The target is an acyl carrier protein from bacteria, and the binder is a nanobody; residues in both are numbered sequentially along the chain.

Target sequence: MSTSDTVRSILVSKVYVEVPINEMDDDAGLRDDFGVDSLGFVELRAQLEDTFGIEIEDDDFNADNFSTIANIVGYVDRVKNGDAVGAPSTAQNT
Starting binder sequence: QVQLVESVGGLVQPGDSLRLSCAASGPVRYILDMAWFRQVPGKEREFVSHIELMGGTNYADSVEGRFTISRDSAKRTVYLQMNTLAPEDTAAYYCAASTSLVSDYASPDEFDSWGQGTLVTVSS

Here is the predicted structure of the unmutated complex.
Amino acid sequence: MSTSDTVRSILVSKVYVEVPINEMDDDAGLRDDFGVDSLGFVELRAQLEDTFGIEIEDDDFNADNFSTIANIVGYVDRVKNGDAVGAPSTAQNT
Amino acid sequence: QVQLVESVGGLVQPGDSLRLSCAASGPVRYILDMAWFRQVPGKEREFVSHIELMGGTNYADSVEGRFTISRDSAKRTVYLQMNTLAPEDTAAYYCAASTSLVSDYASPDEFDSWGQGTLVTVSS
């Protein structure tokens, strides 16, 4: 399952976005087009960390990285490949 | 407890611009939304602007198009850019933060933390 497919699944099953998965354009706005609110973004951050085994820094938890599915996928793939350094937190030890 | 500290305001002329900032300290990771309110003595605090965690913004009709709220990437500081100031913008400006969702036309009761306020005076 691709990073993109996984992100869409999280949006539906954990964030409760009402848009059908097959209608989720990669470039549509999570806030403006999918209606994700501030609590939804906090849940999304936690689910991405747990699912991909990454730590999302506070400075990276921003609109530039989280505005669209495409941006989230790009960020997650970059961090999984170690580009955003800052080694996985001790939270991964659980 | 989150602490909020507004920048120094000022005395300006009609048509001038001023930028306010509000720095948060303490457990800032739990802040969701931040806002600016203003108060003229003897009146209730008036909603000015609100920014959501990921950048969504709302403005009071009286300031829309003239004021812009923004937030730094670390979410420790919120800004209010005030353009085309008029005498009716004279007030104490308060920064506020919430750990819960707030309504589009937020009321003061929805915010958990408040700054001490900073005076902006636009000469008449």
């Amino acid at each position: 399952m691709s990073t993109s497919d996984t992100v869409r699944s999280i949006l539906v099953s954990k964030v409760y976005v009402e848009v059908p998965i097959n209608e989720m354009d990669d470039d549509a706005g999570l806030r403006d087009d999918f209606g994700v609110d501030s609590l939804g973004f906090v849940e999304l951050r936690a689910q991405l960390e747990d699912t991909f085994g990454i730590e999302i820094e506070d400075d990276d938890f921003n609109a530039d990285n989280f505005s669209t599915i495409a941006n989230i996928v790009g960020y997650v793939d970059r961090v999984k490949n170690g580009d955003a350094v800052g080694a996985p937190s001790t939270a991964q030890n659980t | 407890q989150v602490q909020l500290v507004e920048s120094v305001g000022g005395l300006v002329q009609p048509g001038d611009s001023l930028r306010l900032s509000c720095a948060a300290s303490g457990p800032v990771r739990y802040i969701l939304d931040m806002a600016w309110f203003r108060q003229v003595p003897g009146k209730e605090r008036e909603f000015v602007s609100h920014i959501e965690l990921m950048g969504g913004t709302n403005y009071a009709d009286s300031v829309e198009g003239r004021f812009t709220i923004s937030r730094d990437s670390a979410k420790r500081t919120v800004y209010l850019q005030m353009n085309t100031l008029a005498p009716e913008d004279t007030a104490a400006y308060y920064c506020a933060a919430s750990t819960s969702l707030v309504s589009d036309y937020a009321s003061p009761d929805e915010f958990d933390s408040w700054g001490q306020g900073t005076l902006v005076t636009v000469s008449s």

Every structure and every effect on binding described here was computed by a prediction model, and none was measured in a laboratory.

The first candidate carried two CDR3 mutations, L101->M and F111->Y. The binder's L101 had packed on D37, S38 and L39 of the target, while its F111 had no steady contact there. With both in place, the binder was predicted to bind the target less readily. The model gave no trustworthy pose, so there are no new contacts to read. Methionine is as greasy as leucine but floppier, which may have cost some packing, though F111->Y could share the blame.

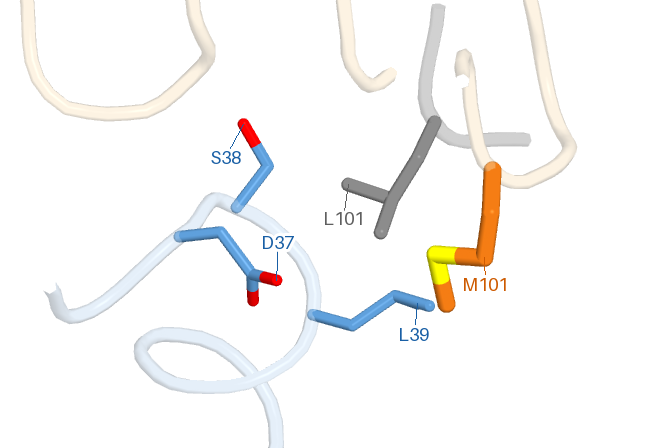
Close-up of L101->M laid onto the earlier design's pose, with the old side chain in gray, the new one in orange and the target's D37, S38 and L39 in blue. Here and below, any dashes link polar atoms that lie close in one sampled model; some don't hold up in repeat predictions, and the text doesn't count them.

Next came R29->W with D33->G, both in CDR1 of the starting design. The binder's R29 had formed a salt bridge with the target's D58, despite sitting close to the like-charged R45, and D33 had hydrogen-bonded to the target's S38. The effect of the pair on predicted binding was detrimental. Again no dependable pose emerged. Tryptophan carries no charge to pair with D58, a likely part of the loss, but the two mutations can't be separated.

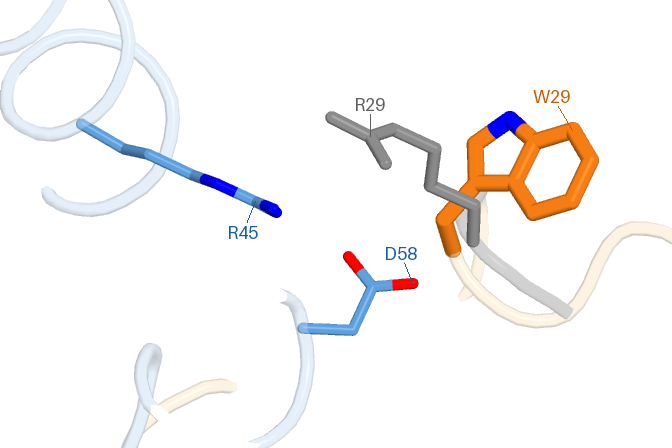
Close-up of R29->W laid onto the earlier design's pose, with the target's R45 and D58.

L101->V was then tested alone, again on the starting design, where L101 packed on the target's D37, S38 and L39. What it did, basically, was reduce predicted binding. The pose was too uncertain to show what V101 touched. Valine is shorter than leucine, so it probably filled less of the space against those residues.

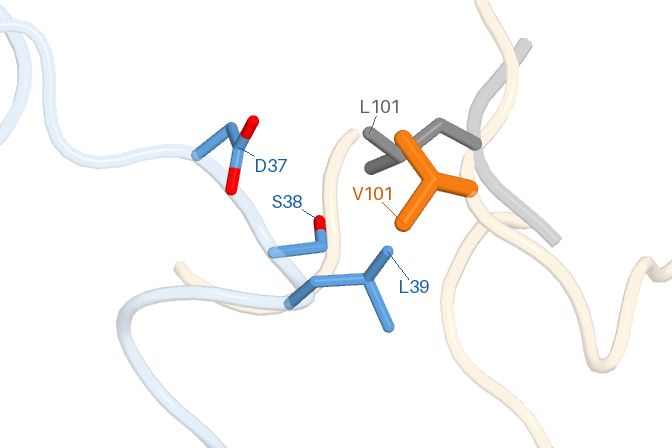
Close-up of L101->V laid onto the earlier design's pose, with the target's D37, S38 and L39.

Two CDR2 mutations followed, E52->R and M54->F. The binder's E52 had only grazed the target's R31 and S38, whereas M54 had packed on F41, F61 and N62. I'd call this pair a heavy loser for binding the target, as far as the prediction goes. No pose could be relied on. One possibility is that phenylalanine's stiff ring fitted poorly where a flexible methionine had been, but E52->R may have contributed.

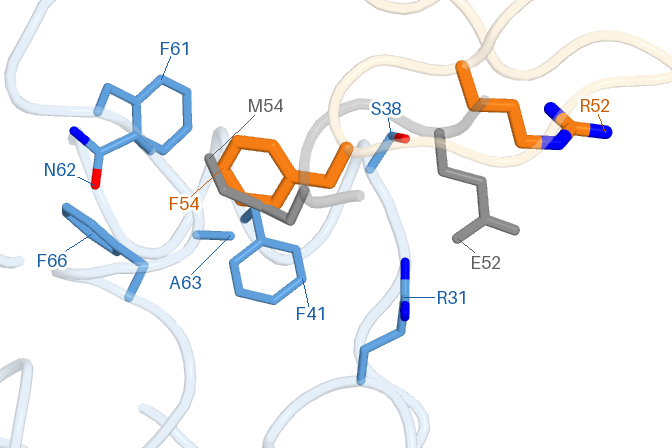
Close-up of M54->F and E52->R, with the target's R31, S38, F41, F61, N62, A63 and F66.

The binder was next changed by L53->T in CDR2 and L101->D in CDR3. L53 had hydrogen-bonded through its backbone to the target's S38 and packed on S38 and F61; L101 had its usual packing on D37, S38 and L39. What followed for predicted binding was severe impairment, with no clear pose. D101 would place a negative charge near the target's D37, which probably hurt, though this candidate alone can't clear L53->T.

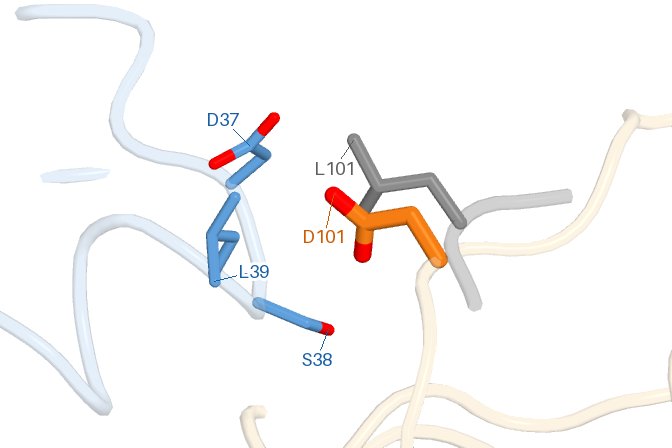
Close-up of L101->D, with the target's D37, S38 and L39.

Another candidate paired G56->Y in CDR2 with L101->F. G56 had brushed the target's R31, and L101 had packed on D37, S38 and L39. With these mutations, the binder was predicted to bind the target about as before, so the starting design remained the best design so far. Y56 now packed on R31, while F101 kept only D37. The gain at one position may have offset the loss at the other.

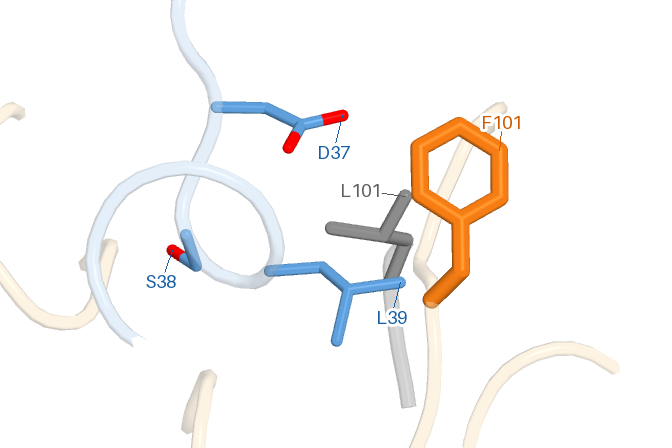
Close-up of L101->F, with the target's D37, S38 and L39.

E52->D came alone, replacing a glutamate that had made only slight contact with the target's R31 and S38. Its effect on predicted binding was detrimental. No firm pose was available, and the old contacts were too weak to explain the drop.

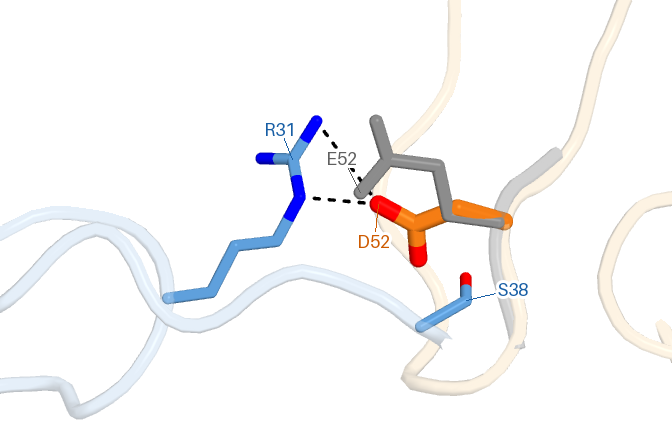
Close-up of E52->D, with the target's R31 and S38.

R29->N and E52->N were then combined. R29 had held its salt bridge with the target's D58 near R45, and E52 had lightly touched R31 and S38. What the pair did, basically, was reduce predicted binding. The binder also settled in a different pose: N29 merely skimmed the target's S38, while the side chain of N52 hydrogen-bonded to the backbone of D58 and F61 and packed on F61. Those new contacts apparently didn't make up for what was lost, perhaps including the positive charge at position 29.

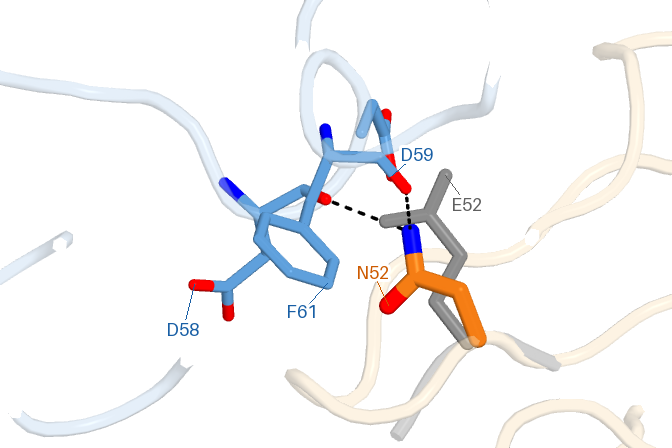
Close-up of E52->N, with the old binder laid onto the new pose and the target's D58, D59 and F61.

L53->Q was a single mutation at the residue whose backbone hydrogen-bonded to the target's S38 and whose side chain packed on S38 and F61. I'd call it neutral for binding the target, by prediction, and the starting design stayed in front. Q53 kept all of those contacts. Elsewhere, the binder's R29 exchanged its salt bridge with D58 for one with E49 and packed on R45, Y30 packed on V42, and L101 lost S38. A backbone bond needn't depend on the side chain, which may be why the swap was tolerated.

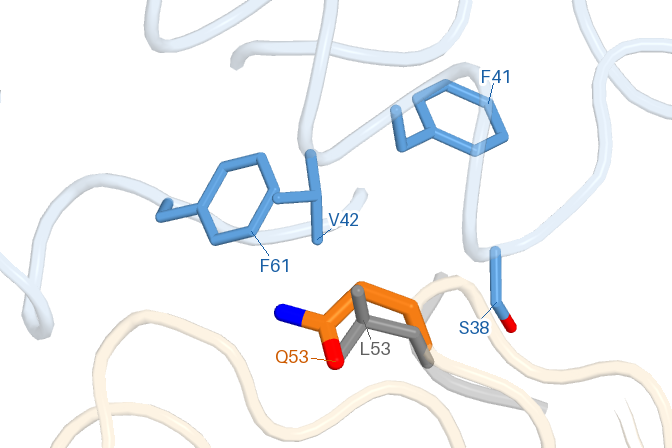
Close-up of L53->Q, with the target's S38, F41, V42 and F61.

The next candidate changed the binder by L53->F and T57->N, both in CDR2. L53 had the S38 and F61 contacts just described, and T57 had no steady contact with the target. What followed was a large predicted impairment, without a convincing pose. The bulky ring at position 53 may have been hard to accommodate, but T57->N came along with it.

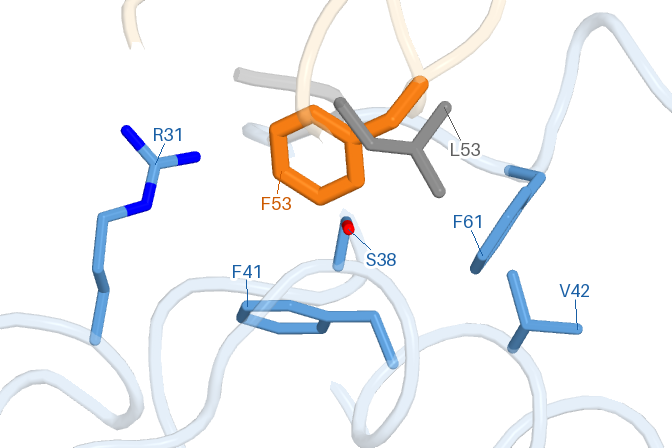
Close-up of L53->F, with the target's R31, S38, F41, V42 and F61.

E52->K and G55->F were made together in CDR2. E52 had barely met the target's R31 and S38, and G55 had no steady contact. With both mutations, the binder was predicted to bind the target more readily, and they were carried forward as the best design so far. F55 packed on the target's R31, D37 and F41, while K52 only grazed S38. R29 now bridged to E49 instead of D58, and L32 gained V42; D33 lost its hydrogen bond to S38, and L53 its packing there. The likeliest help was the new surface F55 offered where glycine had no side chain, though K52 can't be ruled out.

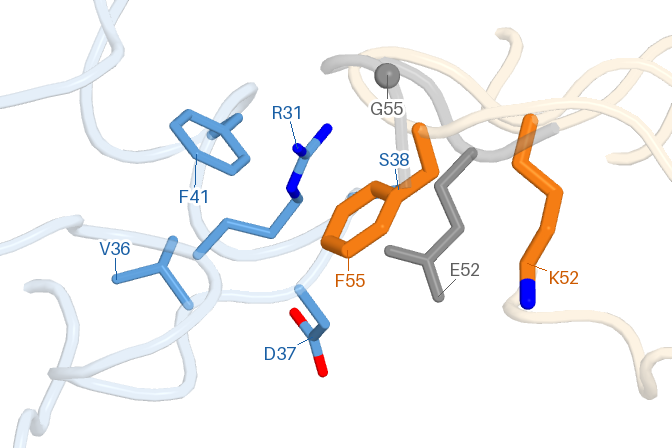
Close-up of G55->F and E52->K, with the target's R31, V36, D37, S38 and F41.

On that design, L53->F was paired with F55->R. L53 had its backbone hydrogen bond to the target's S38 and packed on F61; F55 packed on R31, D37 and F41. The effect on predicted binding was strongly detrimental, and the pose could not be trusted. R55 would bring a positive charge near the target's R31, a plausible source of repulsion, but F53 may have done harm as well.

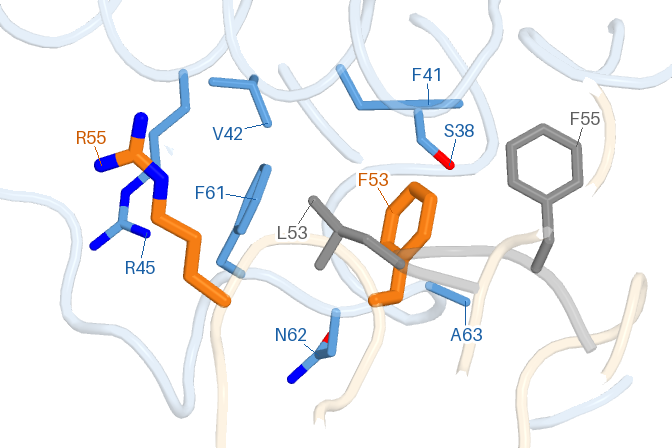
Close-up of L53->F and F55->R, with the target's S38, F41, V42, R45, F61, N62 and A63.

L32->V in CDR1 and L53->T in CDR2 came next. L32 had packed on the target's S38, L39 and V42, and L53 had kept its backbone bond to S38 and its packing on F61. What the two did, basically, was boost predicted binding, so both were carried forward. V32 and T53 preserved all those contacts, and F55 additionally packed on S38. That small gain hardly explains the improvement, and the two mutations can't be credited separately.

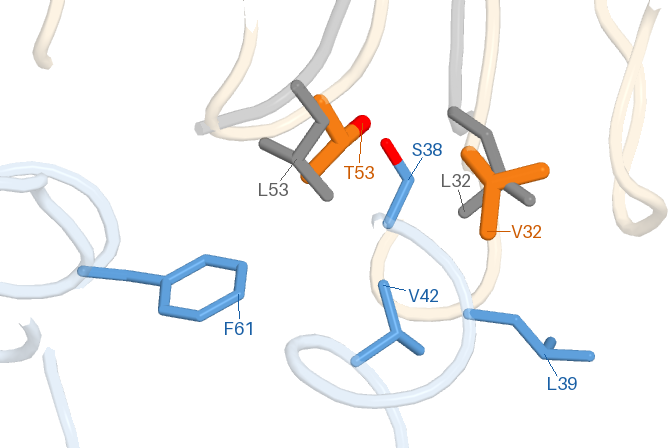
Close-up of L32->V and L53->T, with the target's S38, L39, V42 and F61.

F55->M was tried by itself, at a residue now packed on the target's R31, D37, S38 and F41. I'd call it a winner for binding the target, on the model's evidence, and it joined the best design so far. M55 held R31, D37 and S38 but gave up F41. Methionine's flexibility may have let it settle better than a rigid ring, despite one fewer neighbor.

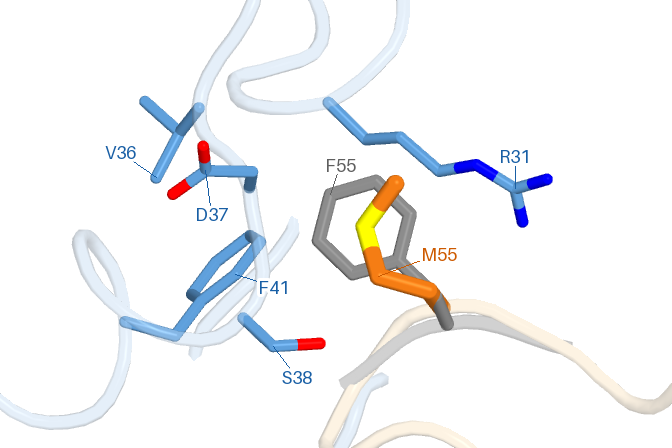
Close-up of F55->M, with the old binder laid onto the new pose and the target's R31, V36, D37, S38 and F41.

The binder was then changed by T53->Y and L101->Q. T53 had its backbone bond to the target's S38 and packing on F61, and L101 packed on D37 and L39. What followed for predicted binding was a large impairment. Y53 kept the backbone bond but lost F61, Q101 made only glancing contact with D37, S38 and L39, and Y30 gained packing on V42. Polar glutamine was probably a poor substitute for greasy leucine, though Y53 may also have cost something.

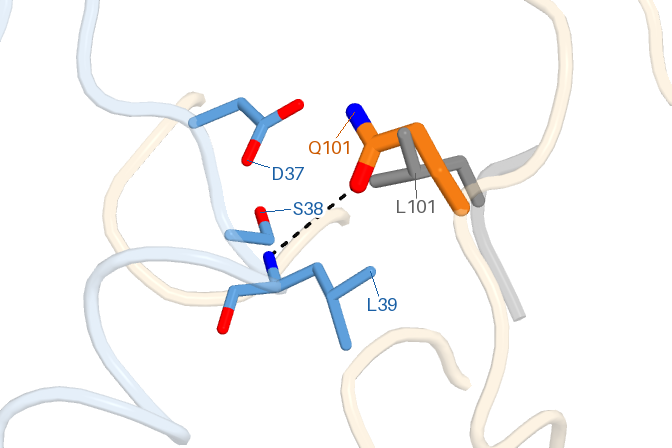
Close-up of L101->Q, with the target's D37, S38 and L39.

Y30->I and V32->L, both in CDR1, were introduced together, the second restoring the original leucine. Y30 had barely met the target's V42, and V32 had packed on S38, L39 and V42. With these mutations, the binder was predicted to bind the target more readily, and both were carried forward. I30 and L32 touched just what their predecessors had, so the contacts don't explain the gain.

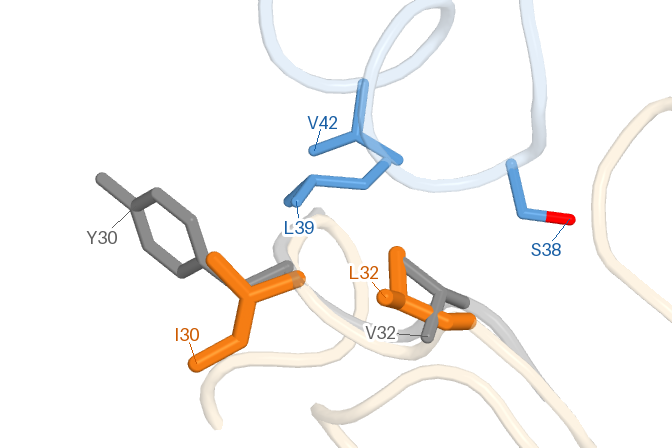
Close-up of V32->L and Y30->I, with the target's S38, L39 and V42.

R29->S and M54->L formed another pair. By now R29 packed on the target's R45 and made salt bridges with E49, E55 and D58, while M54 packed on F41, F61, N62 and F66. The effect on predicted binding was severely detrimental, with no reliable pose. Serine can't supply the charge those acids had paired with, a likely cause, but M54->L may have added to the damage.

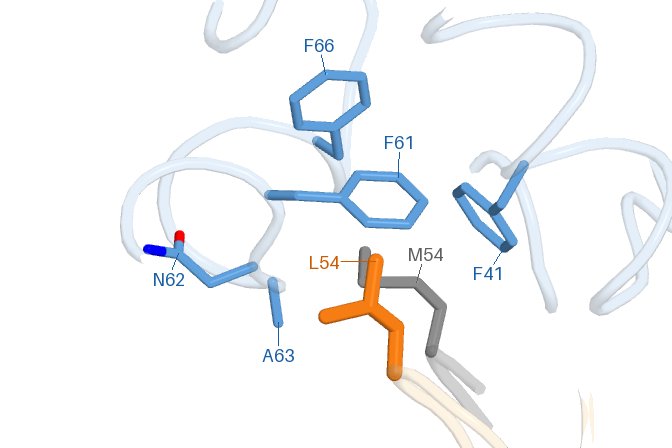
Close-up of M54->L laid onto the earlier design's pose, with the target's F41, F61, N62, A63 and F66.

L101->G stood alone, removing a side chain that packed on the target's D37 and L39. What it did, basically, was reduce predicted binding by a wide margin. G101 had no steady contact with the target, and the lost packing is the natural suspect.

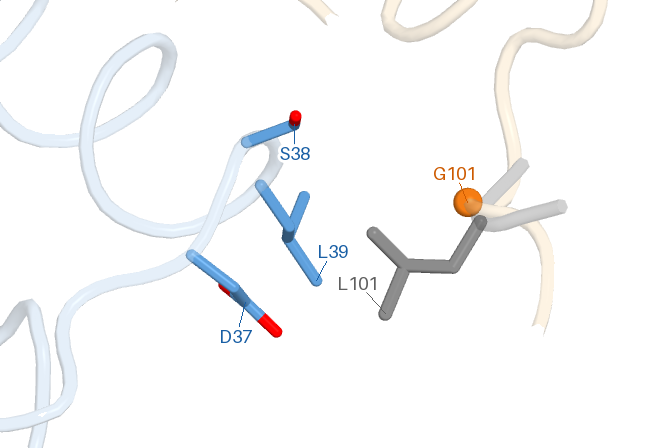
Close-up of L101->G, with the target's D37, S38 and L39.

The overall best was therefore the candidate that added Y30->I and V32->L. It differs from the start by Y30->I, E52->K, L53->T and G55->M, and it was predicted to bind far better.

Final binder sequence: QVQLVESVGGLVQPGDSLRLSCAASGPVRIILDMAWFRQVPGKEREFVSHIKTMMGTNYADSVEGRFTISRDSAKRTVYLQMNTLAPEDTAAYYCAASTSLVSDYASPDEFDSWGQGTLVTVSS

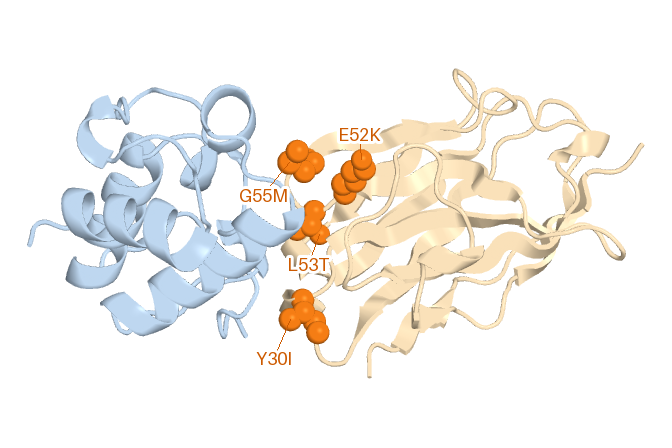
The whole final complex, with the target in pale blue, the binder in pale orange and the side chains that differ from the start as orange spheres.

What the predictions favor for this target is a greasy center with a positive charge beside it. Position 101 wants leucine, against the target's D37 and L39: valine and glycine each lowered predicted binding on their own, and methionine, aspartate and glutamine did so in company. Phenylalanine, paired with G56->Y, only broke even. Position 54 seems to want methionine, among F41, F61, N62 and F66, since phenylalanine and leucine both appeared in much weaker pairs.

Position 29 favors arginine, facing the target's E49, E55 and D58; every replacement lacked its charge and fared worse, though always alongside another mutation. The framework's R76 also bridges to D58 in the final model. Position 55 rewards a side chain that can pack on R31, D37 and S38, with methionine preferred over phenylalanine, while arginine there is a doubtful choice. At position 53, the backbone bond to S38 matters alongside modest packing on F61. Threonine served in the final design and glutamine was tolerated, but phenylalanine and tyrosine are best avoided, with the caution that each was tested only in combination. Position 32 needs a greasy residue against S38, L39 and V42, and either leucine or valine can make those contacts. Position 52 is less clear: its contacts are slight, aspartate alone was unfavorable, and lysine's own contribution was never isolated.